User: Which surface of the toxin RelG does this nanobody cover?

Target: MSYRVEFSSAAKKQLKKMDRFDASLILSWIEKNLEGRVDPRAFGKGLTANRTGEWRYRVGSYRVLAVIEDDRLVVEVFKVGHRSTVYN

Starting nanobody: EVQLVESGGGLVQPGGSLRLSCAASGFILRLNIMSWVRQAPGKGLEWVATIHPLTGPTDYVDSVKGRFTISRDNAKKSLYLQMNSLRAEDTAVYYCAKLEPNRGPYGSRGQGTLVTVSS

Predicted structure:
């Protein structure tokens, strides 16, 4: 059983507004490490404050925030941002 | 291995239409930023159009807006460029491109397909 990555509308807008090369770096990382994989928790870290099922991944200076929905086998990326601003 | 194969080019009269296709393999098309770029004889590469992941937005260089449409079919692993109202200045080799994080703005490209717009 393998997971599929999906993106919220907000995450799609963030990727579009981002520098193209940085967005490509993030998308390449997601393709290599999350899409079609059996363990989306092998990388990253569970979030504490807002966090049932929420997960954070590091991609260079950026962070990728997702909800892991095990019943649907989906990793839904809901926020992408620079490490200095993504948490607050 | 990323492979991109362009097709559908040819000779067409001004005002005509062509549909270019790009067969893609070795990567997941729906997760990638894809573009068409072109190179006119003796000139550098010019960006033409981009389609963002999933059902994301499309963008075009001003000179082709309203005439060209980028699209993709993720099930057929194919990218398309519908070109209408063609002009002589559209004559170029057209490449489909996968944006790569460490390969510059036009990343991986195929061999190209020649479009000639001439009377």
């Amino acid at each position: 059983m393998s997971y599929r990555v999906e993106f919220s509308s907000a995450a799609k807008k963030q990727l579009k507004k981002m520098d193209r090369f940085d967005a490509s770096l993030i998308l390449s990382w997601i393709e290599k490490n999350l899409e079609g994989r059996v363990d989306p928790r092998a990388f990253g870290k569970g979030l504490t404050a807002n966090r049932t099922g929420e997960w954070r991944y590091r991609v260079g200076s950026y962070r990728v925030l997702a909800v892991i929905e095990d019943d649907r086998l989906v990793v839904e990326v809901f926020k992408v941002g620079h490490r200095s601003t993504v948490y607050n | 291995e990323v492979q991109l194969v362009e097709s559908g080019g040819g000779l067409v009269q001004p005002g005509g239409s062509l549909r270019l296709s790009c067969a893609a393999s070795g990567f997941i098309l729906r997760l990638n930023i894809m573009s068409w770029v072109r190179q006119a004889p003796g000139k550098g590469l010019e960006w033409v159009a981009t389609i963002h992941p999933l059902t994301g937005p499309t963008d075009y260089v001003d000179s082709v807006k309203g005439r060209f449409t980028i699209s993709r079919d993720n099930a057929k692993k194919s990218l398309y460029l519908q070109m209408n109202s063609l002009r002589a200045e559209d004559t170029a080799v057209y490449y489909c491109a996968k944006l790569e994080p460490n390969r510059g703005p036009y990343g991986s490209r195929g061999q190209g397909t020649l479009v000639t717009v001439s009377s």

Reply: It covers a mostly helical face, where the target's hydrophobic Phe7, Phe21 and Leu27 lie among basic Lys12, Lys16 and Arg20 and acidic Glu31 and Glu35. Every structure and effect here comes from comparing computed models, not from measurement. Numbering is sequential along each chain, with no antibody scheme, and the baseline is the best design so far.

User: Does binding survive the binder edit Phe27 to Tyr intact?

Reply: No, it is predicted to weaken. Phe27, in CDR1, only grazes the target's Glu31, and the mutant has no reliable pose, so the contacts do not explain the cost of the added hydroxyl.

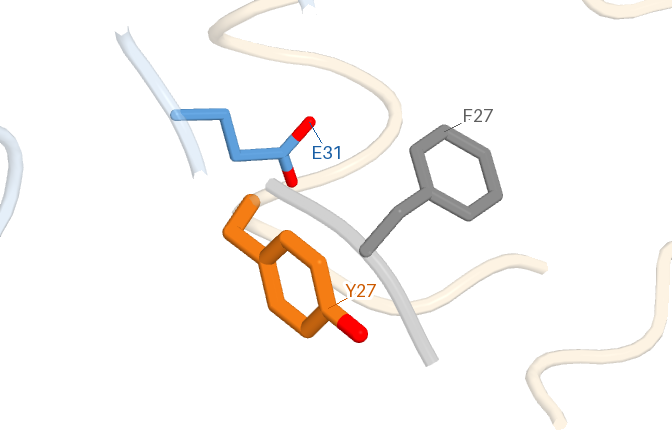
Phe27 to Tyr, overlaid on the baseline pose near target Glu31, with the old side chain gray, the new one orange and the target blue. Throughout, dashed lines are the polar contacts of just the one model drawn; the text goes by what most predictions agree on, which may be fewer bonds.

User: Does a mutant with Phe27 to Met, Thr55 to Asn, Leu99 to Lys and Gly104 to Pro gain or lose affinity?

Reply: It loses predicted affinity. Leu99 in CDR3 rests against the target's Arg20, Phe21 and Ser24, while the other edited residues make only glancing contact. Lysine near Arg20 may be repelled, but the pose is uncertain and no edit is isolated.

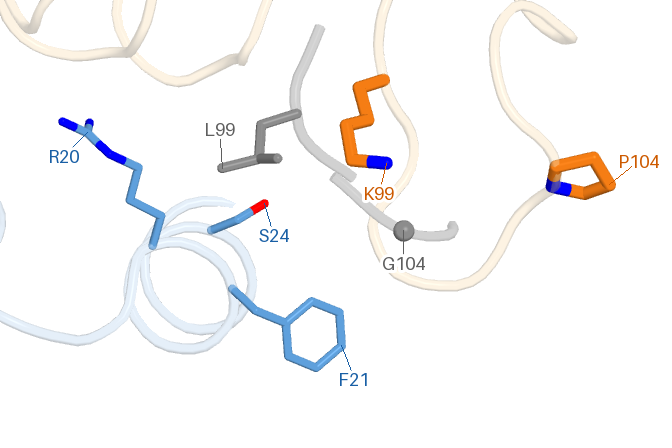
Leu99 to Lys and Gly104 to Pro, with target Arg20, Phe21 and Ser24.

User: Is Pro53 to Tyr expected to increase affinity?

Reply: No, a decrease is expected. Pro53 in CDR2 sits against the target's Leu27. The mutant cannot be placed with confidence; tyrosine may be too large, or the loop may need proline's rigidity.

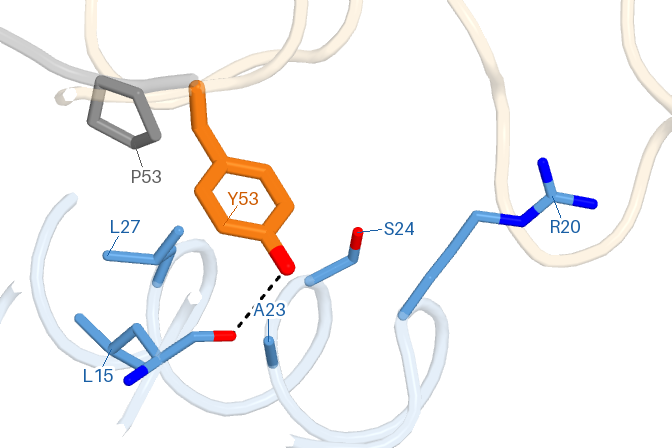
Pro53 to Tyr, with target Leu15, Arg20, Ala23, Ser24 and Leu27.

User: Briefly, what is the effect of Thr55 to Ser, Leu99 to Met, Gly104 to Pro and Pro105 to Tyr?

Reply: They are expected to diminish binding. The binder's Leu99 and Pro105 both lie against the target's Phe21. Reshaping CDR3 could disturb that hydrophobic contact, though there is no dependable pose to show it.

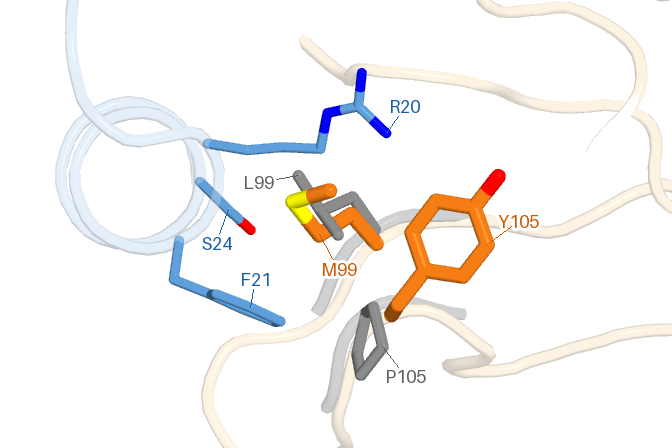
Leu99 to Met and Pro105 to Tyr, with target Arg20, Phe21 and Ser24.

User: Does binding hold up under Asn32 to Glu?

Reply: No, modelled binding weakens. Asn32 in CDR1 hydrogen-bonds to the target's Glu31. The mutant's pose is unresolved, but glutamate would replace a hydrogen-bond donor with a negative charge facing another.

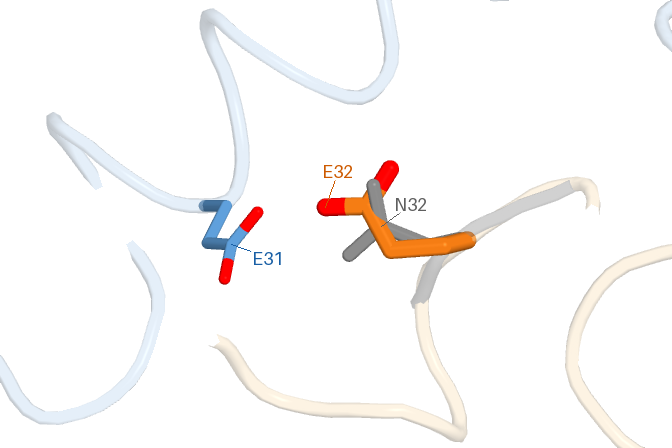
Asn32 to Glu, overlaid on the baseline pose beside target Glu31.

User: Does Pro57 to Asp gain or lose affinity?

Reply: It gains a great deal of predicted affinity and becomes the baseline. Both residues at this CDR2 position contact the target's Lys16. Aspartate probably helps by bringing a negative charge near that lysine, although this model shows no salt bridge between them.

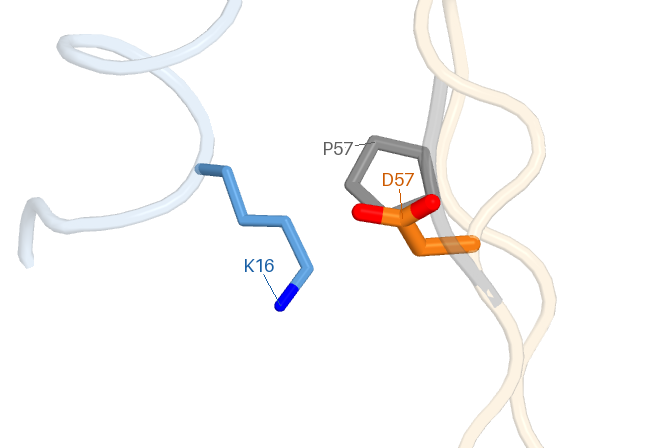
Pro57 to Asp, with target Lys16.

User: Should Leu31 to Tyr, Ser35 to Ile, Leu54 to Val and Glu100 to Thr increase affinity?

Reply: No, a large decrease is expected. Tyr31 adds contact with the target's Leu27 and Ile30 and a hydrogen bond to Glu35, but the binder's Ile28 loses Glu35. Val54 reaches target Leu27 while giving up Phe7 and Leu15, and neither Ile35 nor Thr100 makes lasting contact. The lost packing may outweigh the additions, but the edits cannot be separated.

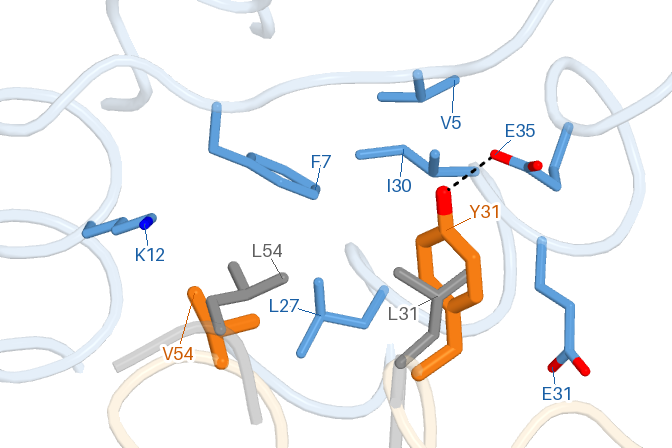
Leu31 to Tyr and Leu54 to Val, with target residues including Phe7, Leu27, Ile30 and Glu35.

User: What is the expected effect of Leu54 to Ser alone?

Reply: It is expected to diminish binding sharply. Leu54 in CDR2 spans the target's Phe7, Lys12 and Leu15, whereas serine keeps only Phe7. A small polar residue probably leaves this hydrophobic patch underfilled. New contacts elsewhere, including a salt bridge from binder Asp59 to target Lys16, do not compensate.

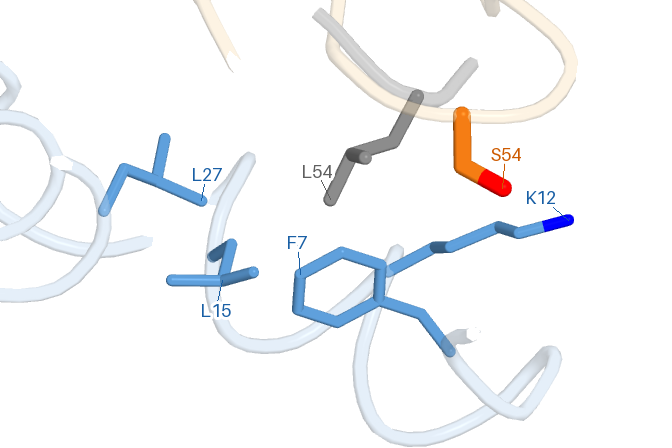
Leu54 to Ser, with target Phe7, Lys12, Leu15 and Leu27.

User: Does binding survive Ile33 to Phe?

Reply: Yes, and it is predicted to improve greatly, so this mutant becomes the baseline. Ile33 in CDR1 touches the target's Arg20; phenylalanine keeps that and extends to Ala23 and Ser24. The broad ring plausibly fills space along the helix, and the binder's Leu54 also picks up target Leu27.

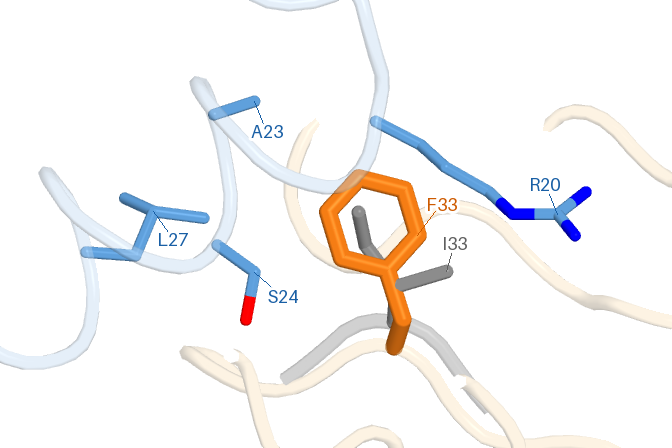
Ile33 to Phe, with target Arg20, Ala23, Ser24 and Leu27.

User: Does Pro53 to Arg gain or lose affinity against that baseline?

Reply: It loses heavily in the prediction, with no trustworthy pose. A long charged side chain seems a poor substitute for proline against the target's Leu27. Together with the tyrosine mutant, this suggests a need for something compact.

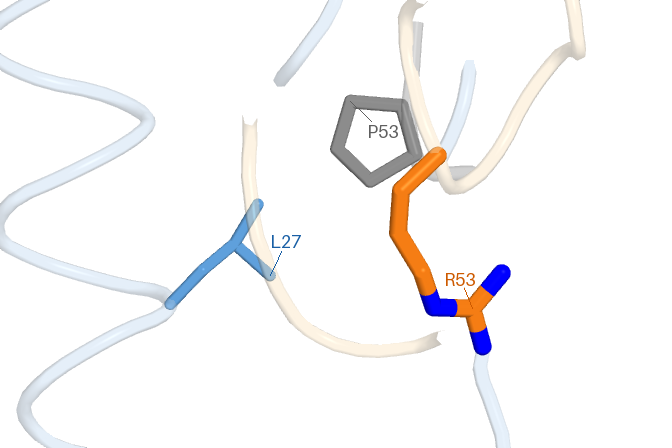
Pro53 to Arg, with target Leu27.

User: Is an increase expected from Phe27 to Lys, Arg30 to Asp, Asn32 to Leu and Leu99 to Trp?

Reply: No, a large decrease is expected. In the baseline, Arg30 forms a salt bridge with target Glu35, which aspartate would tend to repel. Leucine cannot supply Asn32's hydrogen bond to target Glu31, and tryptophan may crowd target Arg20 and Phe21. With the pose uncertain, any of these could contribute.

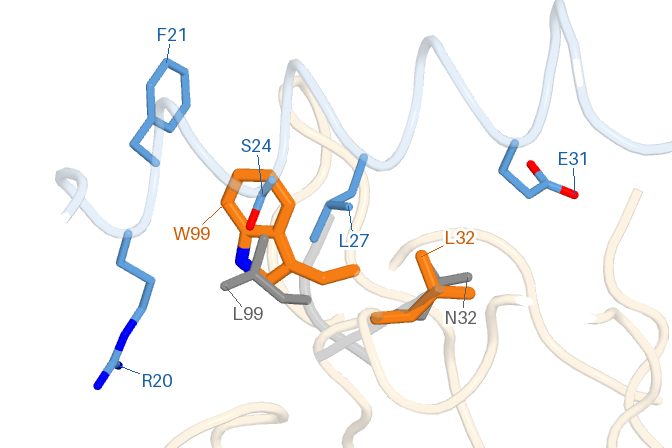
Leu99 to Trp and Asn32 to Leu, with target Arg20, Phe21, Ser24, Leu27 and Glu31.

User: In short, what do Ile28 to Val, Leu54 to Ile, Thr55 to Val and Leu99 to Pro do?

Reply: They are expected to diminish binding. Val28 loses the target's Glu35, Ile54 loses Leu15 and Leu27, and Pro99 loses Arg20 and Phe21, although Val55 settles against Lys12. The binder's Pro101 and Pro105 also shed contacts, suggesting that CDR3 shifts.

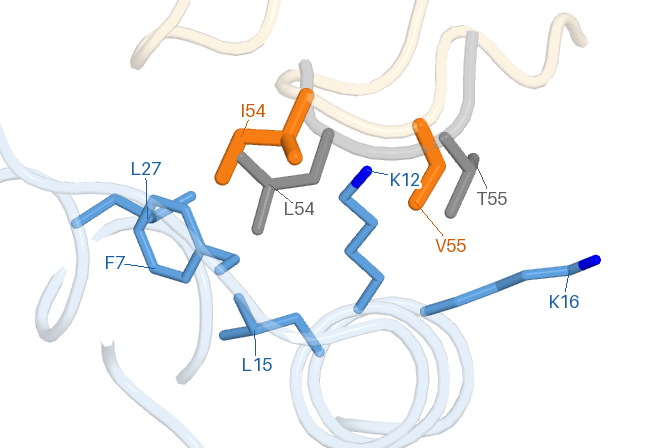
Leu54 to Ile and Thr55 to Val, with target Phe7, Lys12, Leu15, Lys16 and Leu27.

User: Does binding stay intact with Leu54 to Ile, Glu100 to Asp, Pro101 to Leu and Asn102 to Tyr?

Reply: Yes, and predicted binding improves, so all four edits enter the baseline. Here Ile54 keeps the target's Phe7, Lys12, Leu15 and Leu27. In CDR3, Leu101 retains target Ser24 and Leu25, Asp100 brushes Phe21, and Tyr102 has no stable partner. The binder's His52 gains target Leu15, but such similar contacts do not single out a cause.

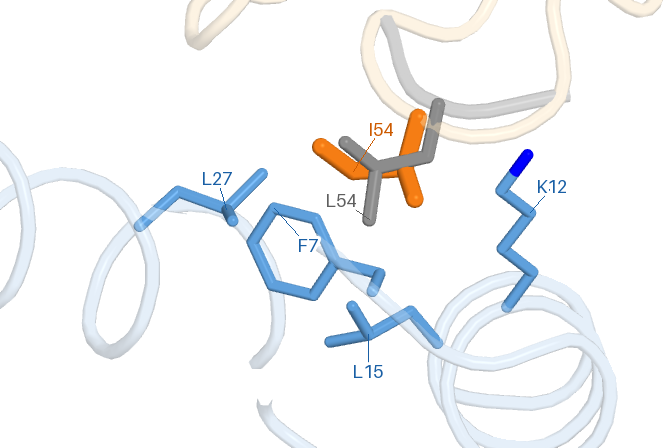
Leu54 to Ile, with target Phe7, Lys12, Leu15 and Leu27.

User: Does Leu31 to His gain or lose affinity?

Reply: It loses much of its predicted affinity. Histidine stays against the target's Glu31 and Glu35 but leaves Phe7. Its CDR1 neighbours suffer too: Ile28 loses target Glu35, and Arg30 and Asn32 lose their hydrogen bonds to target Val5 and Glu31. Leucine's hydrophobic fit seems to position the whole loop.

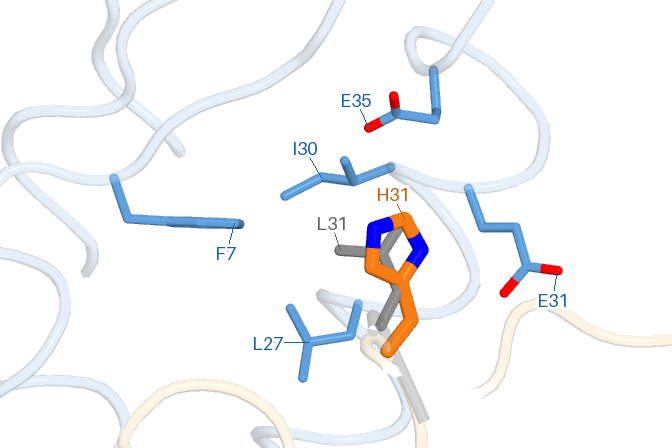
Leu31 to His, with target Phe7, Leu27, Ile30, Glu31 and Glu35.

User: Are Ile28 to Tyr, Arg30 to Asn, Ile54 to Trp and Asp57 to Gln expected to raise affinity?

Reply: No, a steep drop is expected. In this baseline, Arg30 and Asp57 form salt bridges with the target's Glu35 and Lys16, and the edits remove both binder charges. Tryptophan may also overfill the patch around target Phe7, though no convincing pose is available to check.

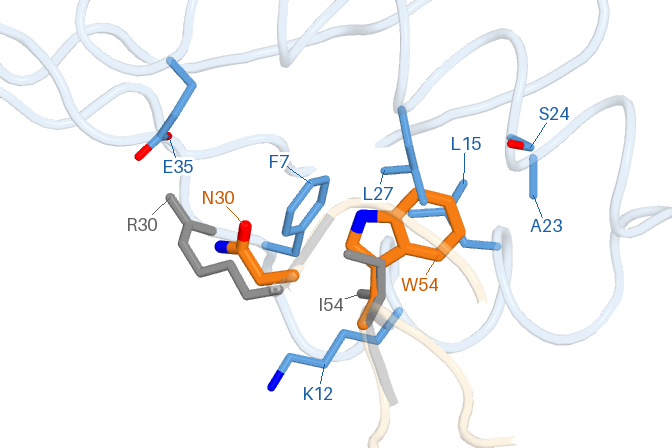
Ile54 to Trp and Arg30 to Asn, overlaid on the baseline pose, with target residues including Phe7, Leu15, Leu27 and Glu35.

User: What effect is expected from Ile28 to Thr, Ile54 to Val, Arg103 to Ser and Pro105 to Trp?

Reply: Binding is expected to diminish greatly. Thr28 adds a hydrogen bond to the target's Glu31 but loses Glu35, and Trp105 trades Phe21 for Arg20. Val54 keeps the same partners, and position 103 still has none. The binder's His52 and Thr55 come away from target Lys16, so the cost may be spread across the loops.

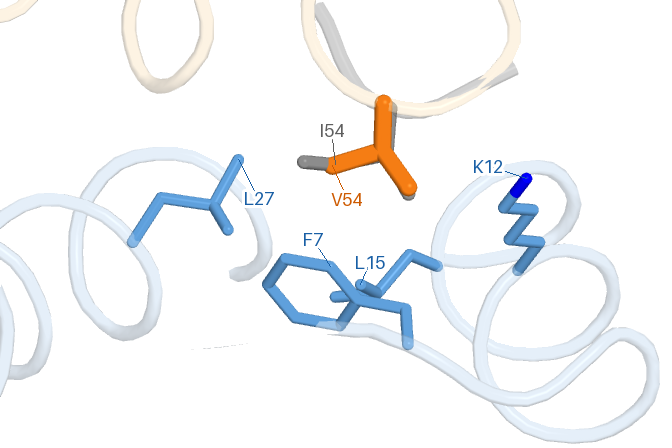
Ile54 to Val, with target Phe7, Lys12, Leu15 and Leu27.

User: Does binding survive Phe27 to Asp, Ile28 to Trp, Arg30 to Tyr and Leu31 to Phe?

Reply: No, it is predicted to weaken severely. Phe31 still reaches the target's Phe7, and new backbone hydrogen bonds form to Glu31. However, the salt bridge to target Glu35 disappears, as do the hydrogen bonds from binder positions 28 and 32 and some packing against target Lys16. The aromatics may force CDR1 into a poorer fit.

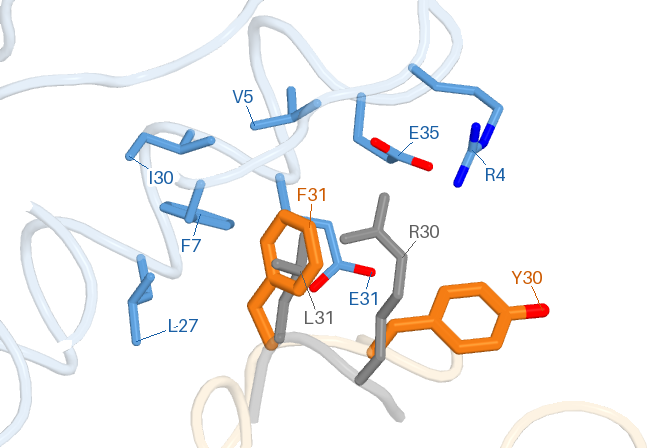
Leu31 to Phe and Arg30 to Tyr, with target residues including Phe7, Leu27, Glu31 and Glu35.

User: Does Leu99 to Gln gain or lose affinity?

Reply: It loses predicted affinity. Glutamine hydrogen-bonds to the target's Ser24 but gives up leucine's contact with Arg20 and Phe21, and the binder's Pro105 also leaves Phe21. The polar bond apparently cannot repay the lost packing.

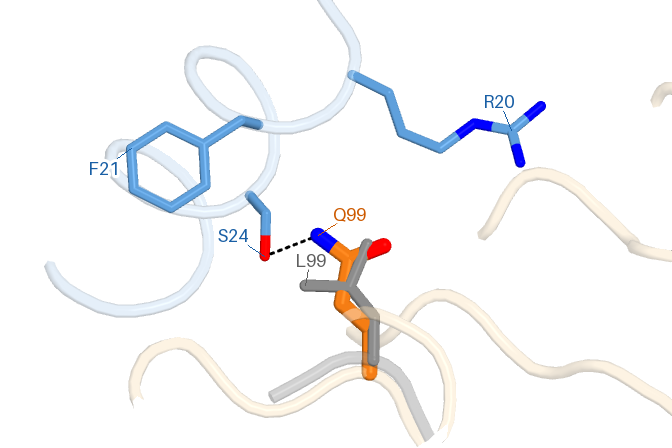
Leu99 to Gln, with target Arg20, Phe21 and Ser24.

User: Which design comes out best overall?

Reply: The one carrying Ile33 to Phe, Leu54 to Ile, Pro57 to Asp, Glu100 to Asp, Pro101 to Leu and Asn102 to Tyr. It is predicted to bind far better than the start, with a confidently modelled interface.

Final nanobody: EVQLVESGGGLVQPGGSLRLSCAASGFILRLNFMSWVRQAPGKGLEWVATIHPITGDTDYVDSVKGRFTISRDNAKKSLYLQMNSLRAEDTAVYYCAKLDLYRGPYGSRGQGTLVTVSS

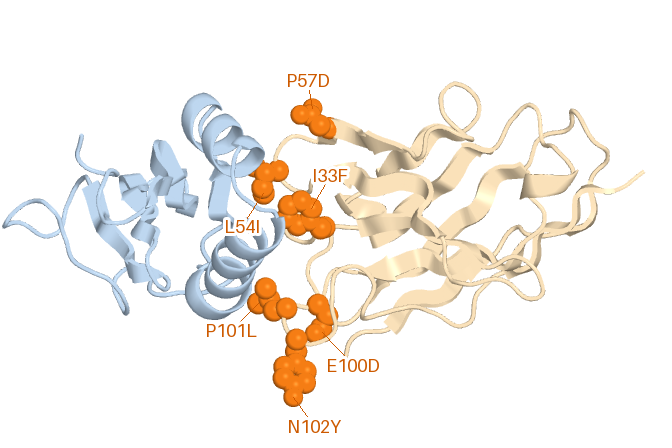
The whole final complex, with the target pale blue, the binder pale orange and side chains that differ from the start as orange spheres.

User: What does this target want from a binder?

Reply: The predictions favor well-fitted hydrophobic side chains bordered by complementary charges. On the binder, that means Leu31 against target Phe7, isoleucine or leucine at 54 against Phe7, Leu15 and Leu27, and compact Pro53 against Leu27. Leu99 and Pro105 cover target Phe21. The clearest single gains come from an aromatic ring at binder position 33, along target Arg20, Ala23 and Ser24, and an aspartate at 57 beside target Lys16. At the acidic edge, the binder's Ile28 and Asn32 hydrogen-bond to target Glu31 and Arg30 pairs with Glu35, though Ile28 and Arg30 are only ever edited in combination.

The predictions disfavor polar replacements at binder positions 31, 54 and 99, bulky residues at 53, and a negative charge at 32. They also suggest avoiding edits that buy a new hydrogen bond or salt bridge at the price of hydrophobic packing.